A tryptophan on a strand of the target lay beside a tyrosine, a cysteine and a leucine, forming a largely nonpolar patch near an exposed strand edge and an acidic turn. The target was the UPF0225 protein CMN27_03935 from Gammaproteobacteria, and its partner was a 67-residue minibinder. All structures and effects on binding described here were computed, not measured.

Target sequence: MGDPNGVPRLRACPIRATISDPCSIAFPDVNCPCQSGAPYDDCCAPYHRGTSAPTPEALMRARYSAYALGDAAYVKASWHPDTRPHTLDLPADDRWLGLDVISSDAQADTGHVHFRAICRDDDGFAMLEERSRFLRERGQWFYLDGDHAVRALKPGRNDPCPCNSGRKFKKCCAA

Starting binder sequence: QRVFRYNPAKSKLSGVDSPVIFSTIQRGARQLREHEGKYVDPEILDFLSRAYNLSEEEVKEKLRRFQ

Predicted starting complex, target first:
């Protein structure tokens, strides 16, 4: 008598098909976590798969998306070795709601990005604002370090929601 | 003020991961809210004290105001 479970059964794709290929792992309407407005596959995914980011801003967005996706390997690999932390454990419970890249520049082999990011936990909202520095070595951009500020946010009930839904806070994240 | 300002040149830590610091601040502030301003994990105080080059009492006071 044989074991009826000795050969694993193939599962149908867990994601509903929206096109002619029902087993596609691509999600054409999934926006990139970096908030660029583009799909992940057209935004940060190539960098996570090994394409060098062409600018400090592209690298910063790829690192942000890697944090959101829990990709510690990319965060570590994109960090300059001179400043890389000894250990890197990504926070498991942070919900990053938004990213606003205020400015960026690159001159020769140095680069800068100024950004604000909004995060929430169960109890409230806070903002990380950073002026990040980048170095290019052998044609590849690396994150170096940054000055930052962490601020608590206290949205009013009738304020725009920090998640950028376009809804009032009371009708969105405070509901 | 309800802000933590980081300058890498003044930190007692090297290679500081700003999202990890951010998460640690939120955890410390939550602990103080949950314990009526009386308790925060000593490891959180030590980490933030070294990251921001502040005394542990200064960190605790800033965490109390962080809301």
């Amino acid at each position: 008598m044989g074991d009826p479970n000795g050969v694993p059964r193939l599962r149908a794709c867990p994601i509903r098909a929206t096109i002619s290929d029902p087993c596609s792992i691509a999600f054409p309407d999934v926006n990139c976590p970096c908030q660029s407005g583009a799909p992940y596959d057209d935004c940060c995914a190539p960098y996570h798969r090994g394409t060098s980011a062409p600018t400090p801003e592209a690298l910063m967005r790829a690192r942000y998306s890697a944090y959101a996706l829990g990709d510690a390997a990319y965060v570590k690999a994109s960090w300059h070795p001179d400043t890389r932390p000894h250990t890197l454990d990504l926070p498991a419970d942070d919900r990053w709601l938004g990213l606003d890249v205020i400015s960026s520049d690159a001159q020769a082999d140095t680069g800068h990005v100024h950004f604000r990011a909004i995060c929430r936990d169960d109890d409230g909202f806070a903002m990380l604002e950073e002026r990040s520095r980048f170095l290019r070595e052998r044609g590849q951009w690396f994150y170096l370090d940054g000055d930052h500020a962490v601020r608590a946010l206290k949205p009013g009930r009738n304020d725009p929601c920090p998640c950028n839904s376009g809804r009032k806070f009371k009708k969105c994240c405070a509901a | 003020q309800r802000v933590f300002r980081y300058n890498p040149a003044k930190s007692k830590l090297s290679g500081v991961d700003s999202p990890v610091i951010f998460s640690t601040i939120q955890r410390g502030a939550r602990q103080l809210r949950e314990h009526e301003g009386k308790y925060v994990d000593p490891e959180i105080l030590d980490f933030l004290s070294r990251a921001y080059n502040l005394s542990e009492e200064e960190v605790k006071e800033k965490l109390r105001r962080f809301q």

In the starting model, the binder's Phe4 and Tyr6 formed backbone hydrogen bonds with the target's Val150 and His148. The binder's first helix crossed the patch around target Trp96 and extended arginines toward target Asp121 and Asp123. This design was the first lead, and each candidate was built on the lead of the moment.

After the replacement P8H, the binder was predicted to hold the target more loosely than the current lead did. In a binder loop, Pro8 had rested against the target's Asp145, Gly146 and Asp147, whereas the histidine candidate could not be placed reliably. The compact, rigid proline ring probably suited this close approach, and it was retained.

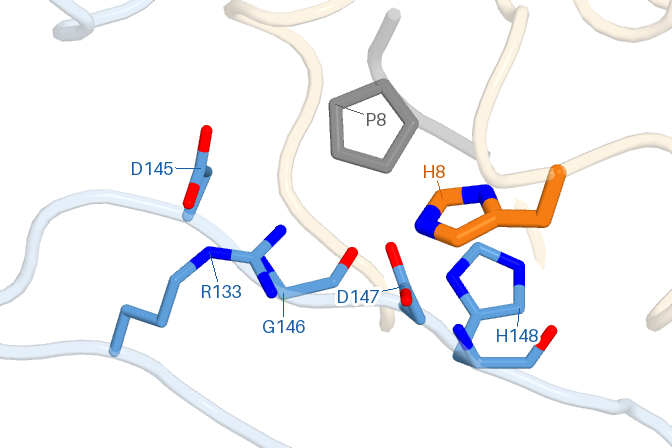
P8H is overlaid on the earlier pose, with the old side chain gray, the new one orange and target residues, including Asp145, Gly146 and Asp147, blue. Only one of the repeated predictions is pictured each time, with dashes for its possible hydrogen bonds; the text follows the consensus of the predictions, so the two can differ.

Computed against the current lead, D17Y was negative for binding. The binder's loop residue Asp17 had hydrogen-bonded to target Tyr67 and nestled against Trp79 and Leu88. With tyrosine, no dependable complex emerged, perhaps because a bulky ring could not reproduce the geometry of the short carboxylate.

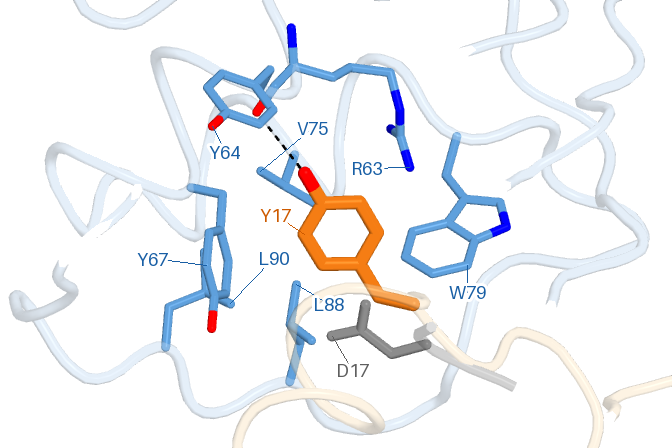
D17Y is shown with target residues including Tyr67, Trp79 and Leu88.

Checked in silico, S14K looked like an upgrade. Ser14, in a binder loop, had made no lasting contact, while lysine just reached the target segment from Pro81 to Arg84. Attraction to Asp82 in that segment may have helped, although such light contact explained little. This candidate became the current lead.

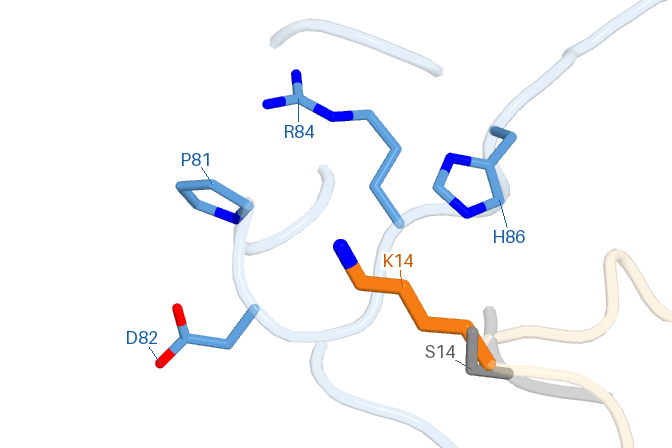
S14K is shown with target Pro81, Asp82, Arg84 and His86.

With I21A, the modelled hold on the target was far looser than the current lead's. Ile21, in the binder's first helix, had only grazed target His148, yet the alanine candidate had no credible placement. So slight a contact did not account for the loss; the isoleucine may also have supported the binder's own fold.

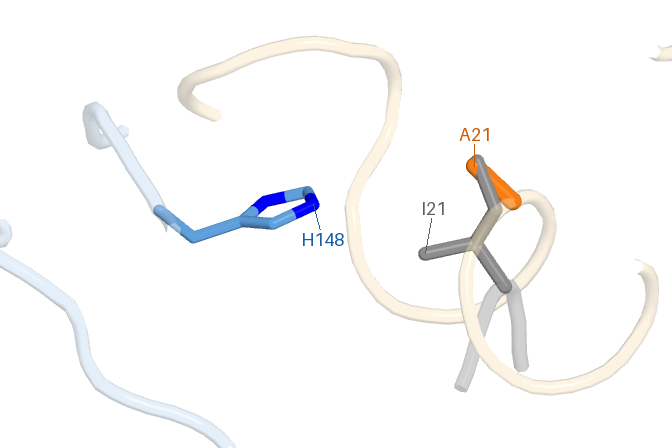
I21A is overlaid on the earlier pose beside target His148.

The computed effect of S23D on binding was negative relative to the current lead. Ser23, on the same binder helix, had lain against target Pro91, and aspartate kept no persistent contact. A charged group is costly to strip of water, which plausibly made it a poor neighbor for the proline ring.

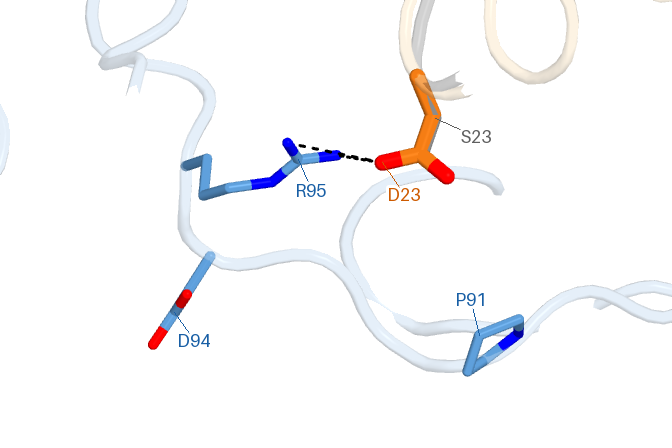
S23D is shown with target Pro91, Asp94 and Arg95.

Examined together in silico, N7H and V20P looked like a large downgrade. The binder's Asn7 had brushed target Asp147, and its Val20 had leaned on target Pro91; afterward the binding arrangement was uncertain. Proline lacks an amide hydrogen and can distort a helix, but this candidate could not separate the two replacements.

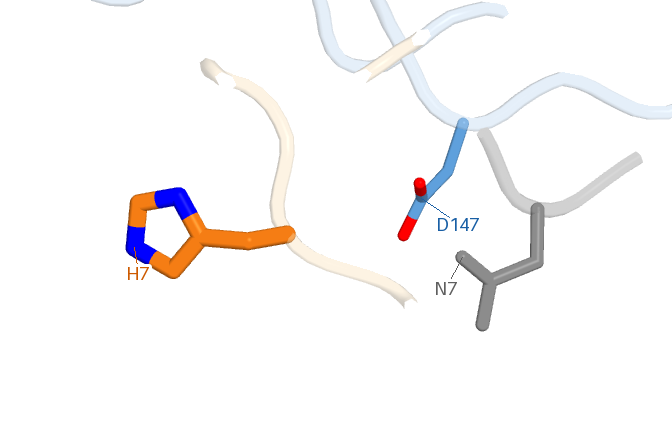
N7H is overlaid on the earlier pose beside target Asp147.

After D17E, the binder was expected to grip less tightly than the current lead. Glutamate preserved the hydrogen bond to target Tyr67 and the contact with Trp79, but no longer met Leu88. Binder Lys14 gained a hydrogen bond to the backbone of target Asp82 and contact with Thr83, while binder Val20 left target Pro91. Since the charge was unchanged, side-chain length seemed to matter, and aspartate stayed.

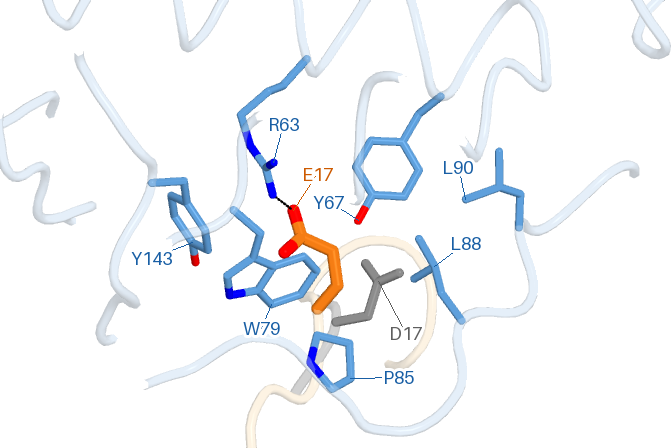
D17E is shown with target residues including Tyr67, Trp79 and Leu88.

Set against the current lead, P19A was computed to favor binding. Near the start of the binder's first helix, Pro19 had touched target Tyr67 and Trp96; alanine touched Tyr67 and Pro91. The neighboring binder residue Ser18 exchanged simple packing against target His148 for a hydrogen bond. Removing the proline ring may have let the helix settle differently, and Ala19 was carried forward with Lys14.

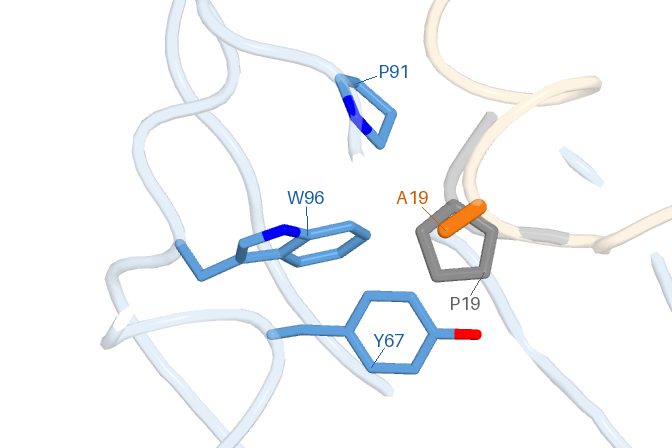
P19A is shown with target Tyr67, Pro91 and Trp96.

In silico, R5K looked like a wash. Arg5, on the binder's strand, had stood near the similarly charged target Arg151, whereas lysine skimmed His148 and Ala149. The strands paired through their backbones, which may have left this side chain little to do. The lead kept arginine.

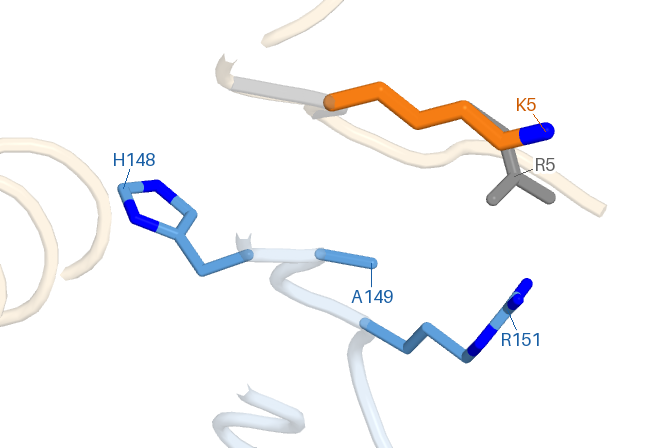
R5K is shown with target His148, Ala149 and Arg151.

Following R33N, the predicted hold was weaker than that of the current lead. Arg33, late in the binder's first helix, had lain against target Asp123 and formed a salt bridge with it. Asparagine had no stable partner on the target, presumably because it lacked both the charge and the reach.

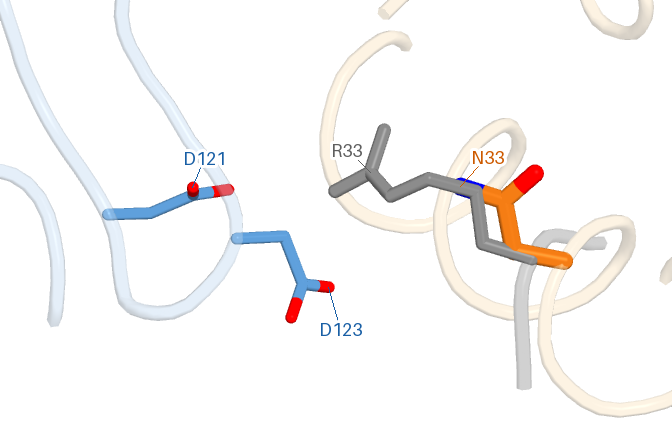
R33N is shown with target Asp121 and Asp123.

For N7Y, the computed outcome was strongly negative against the current lead. The binder's loop residue Asn7 had made only glancing contact with target Asp147, but tyrosine left the complex without a trustworthy arrangement. Asparagine often stabilizes turns, so a role in shaping the loop would fit both this result and the earlier candidate containing histidine here.

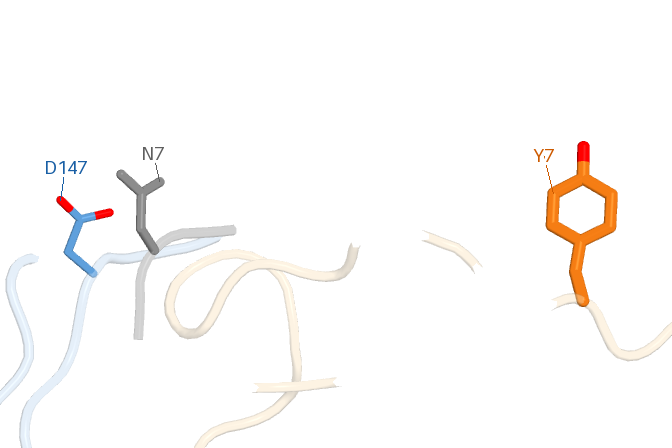
N7Y is overlaid on the earlier pose beside target Asp147.

When modelled, F4N appeared to be a severe downgrade. Binder Phe4 had paired with target Val150 through the backbone, and the asparagine candidate could not be positioned with confidence. Asparagine offers the same backbone groups, so the aromatic ring had probably helped hold the binder's strand in place for pairing.

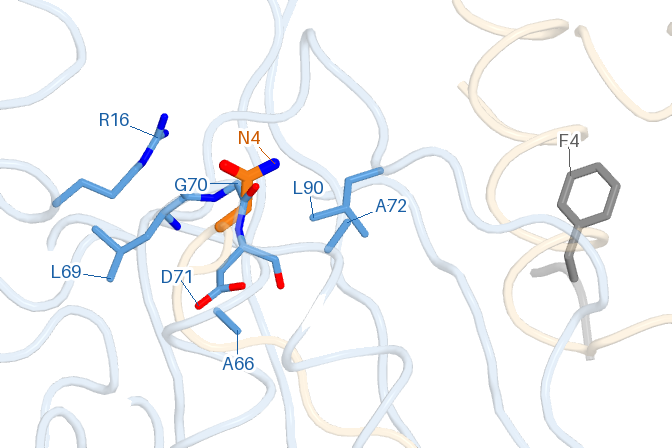
F4N is overlaid on the earlier pose, with target residues including Ala66, Leu69 and Asp71.

After R2E and F22V together, the binder was predicted to hold on far more tightly than the current lead did. In the binder's first helix, Val22 kept phenylalanine's contacts with target Trp96, Cys119, Leu128 and Val150 but gave up Ala126 and Met127. Binder Ala19 now reached Trp96, while binder Arg33 and Phe66 lost packing against target Asp123 and Ala126, respectively. Near the binder's amino terminus, Glu2 merely skirted target Val150 to Ala152, as arginine had.

The smaller valine may have seated the helix better, and glutamate may have suited the positive charge around target Arg151 and Lys154. Neither replacement was tested alone, and both entered the lead.

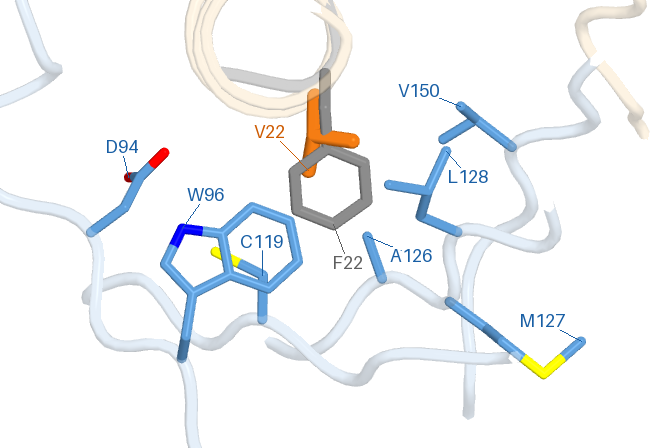
F22V is shown with target residues including Trp96, Cys119, Leu128 and Val150.

Computed against this new lead, R5E was flat for binding. Glutamate removed the like-charge pairing with target Arg151 and lightly touched His148 and Ala149. Binder Ser18 and Tyr52 lost their hydrogen bonds to target His148, although Ser18 now rested against it. Charge at binder position 5 seemed to matter little, and the lead was unchanged.

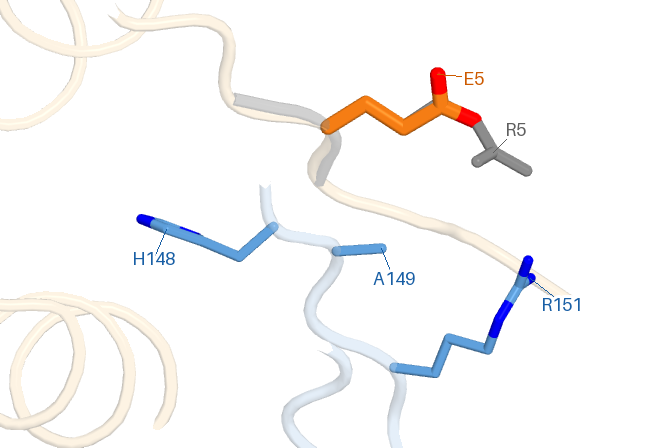
R5E is shown with target His148, Ala149 and Arg151.

Checked computationally, A19Y looked about even with the current lead. Tyrosine retained alanine's contacts with target Tyr67 and Trp96 and added Tyr64, Phe115 and Leu128. At target His148, however, binder Ser18 traded its hydrogen bond for packing and binder Ile21 lost contact. Gains and losses may have cancelled, and alanine was kept.

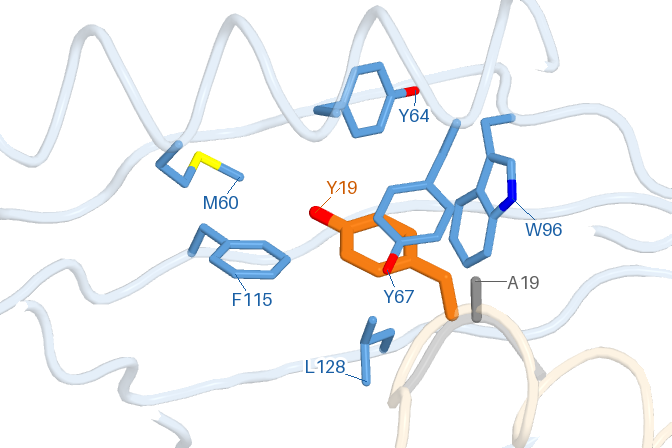
A19Y is shown with target residues including Tyr64, Tyr67, Trp96 and Phe115.

With K14R and V22F, the expected grip was far looser than the current lead's. Binder Arg14 lost lysine's faint contact with target Thr83. Binder Phe22 regained target Ala126 and Met127, but binder Ala19 parted from target Trp96, and binder Gln26 from target Asp121 and Ala126. This again suggested that the large ring propped the helix away from the patch, although the accompanying replacement prevented a firm assignment.

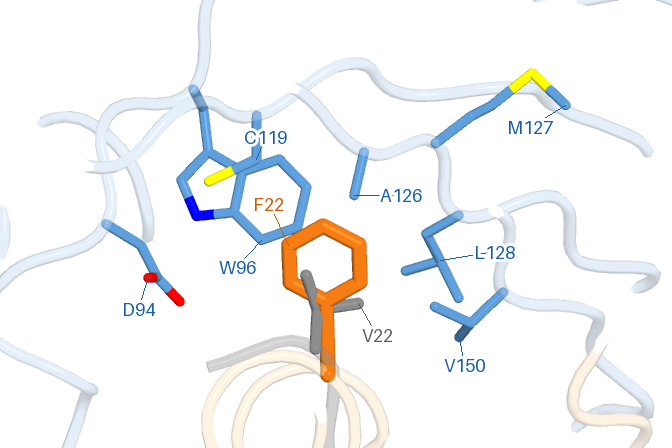
V22F is shown with target residues including Trp96, Ala126, Met127 and Leu128.

The best design of the series carried R2E, S14K, P19A and F22V. Its interface was modelled with confidence, and its predicted binding was far better than that of the starting design.

Final binder sequence: QEVFRYNPAKSKLKGVDSAVIVSTIQRGARQLREHEGKYVDPEILDFLSRAYNLSEEEVKEKLRRFQ

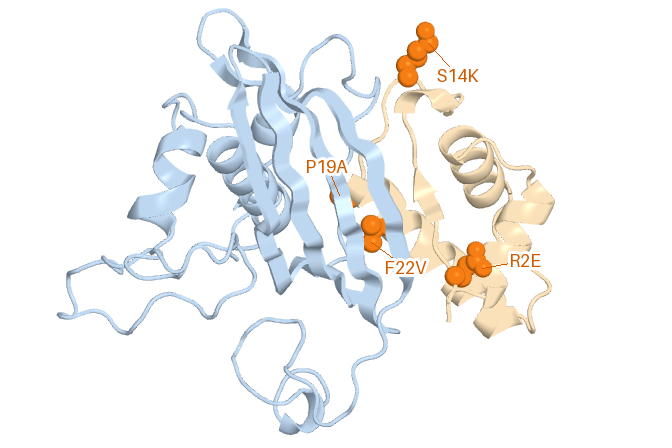
The whole final complex is shown with the target pale blue, the binder pale orange and the side chains that differ from the start as orange spheres.

The predictions favored a binder that paired a strand with target His148 and Val150 and laid a helix closely across the Trp96 patch. On that helix, the best design had a compact nonpolar valine at position 22, alanine at 19, where tyrosine served about equally and proline less well, and Ser18 hydrogen-bonded to target Glu130 and His148. Around this core, the models preferred a short carboxylate at binder position 17 for target Tyr67, a small neutral serine at 23 beside target Pro91, and lysine over serine at 14. Long, positive side chains at binder positions 30 and 33 met the target's acidic turn, while position 5 tolerated either charge.

The predictions disfavored enlarging binder Asp17, placing an acid at 23 and removing the salt bridge at 33. Proline at 20 and phenylalanine at 22 were also suspect, although each was assessed only alongside another replacement. Finally, the models favored preserving the binder's Phe4, Asn7, Pro8 and Ile21, which probably helped maintain the shape that it presented to the target.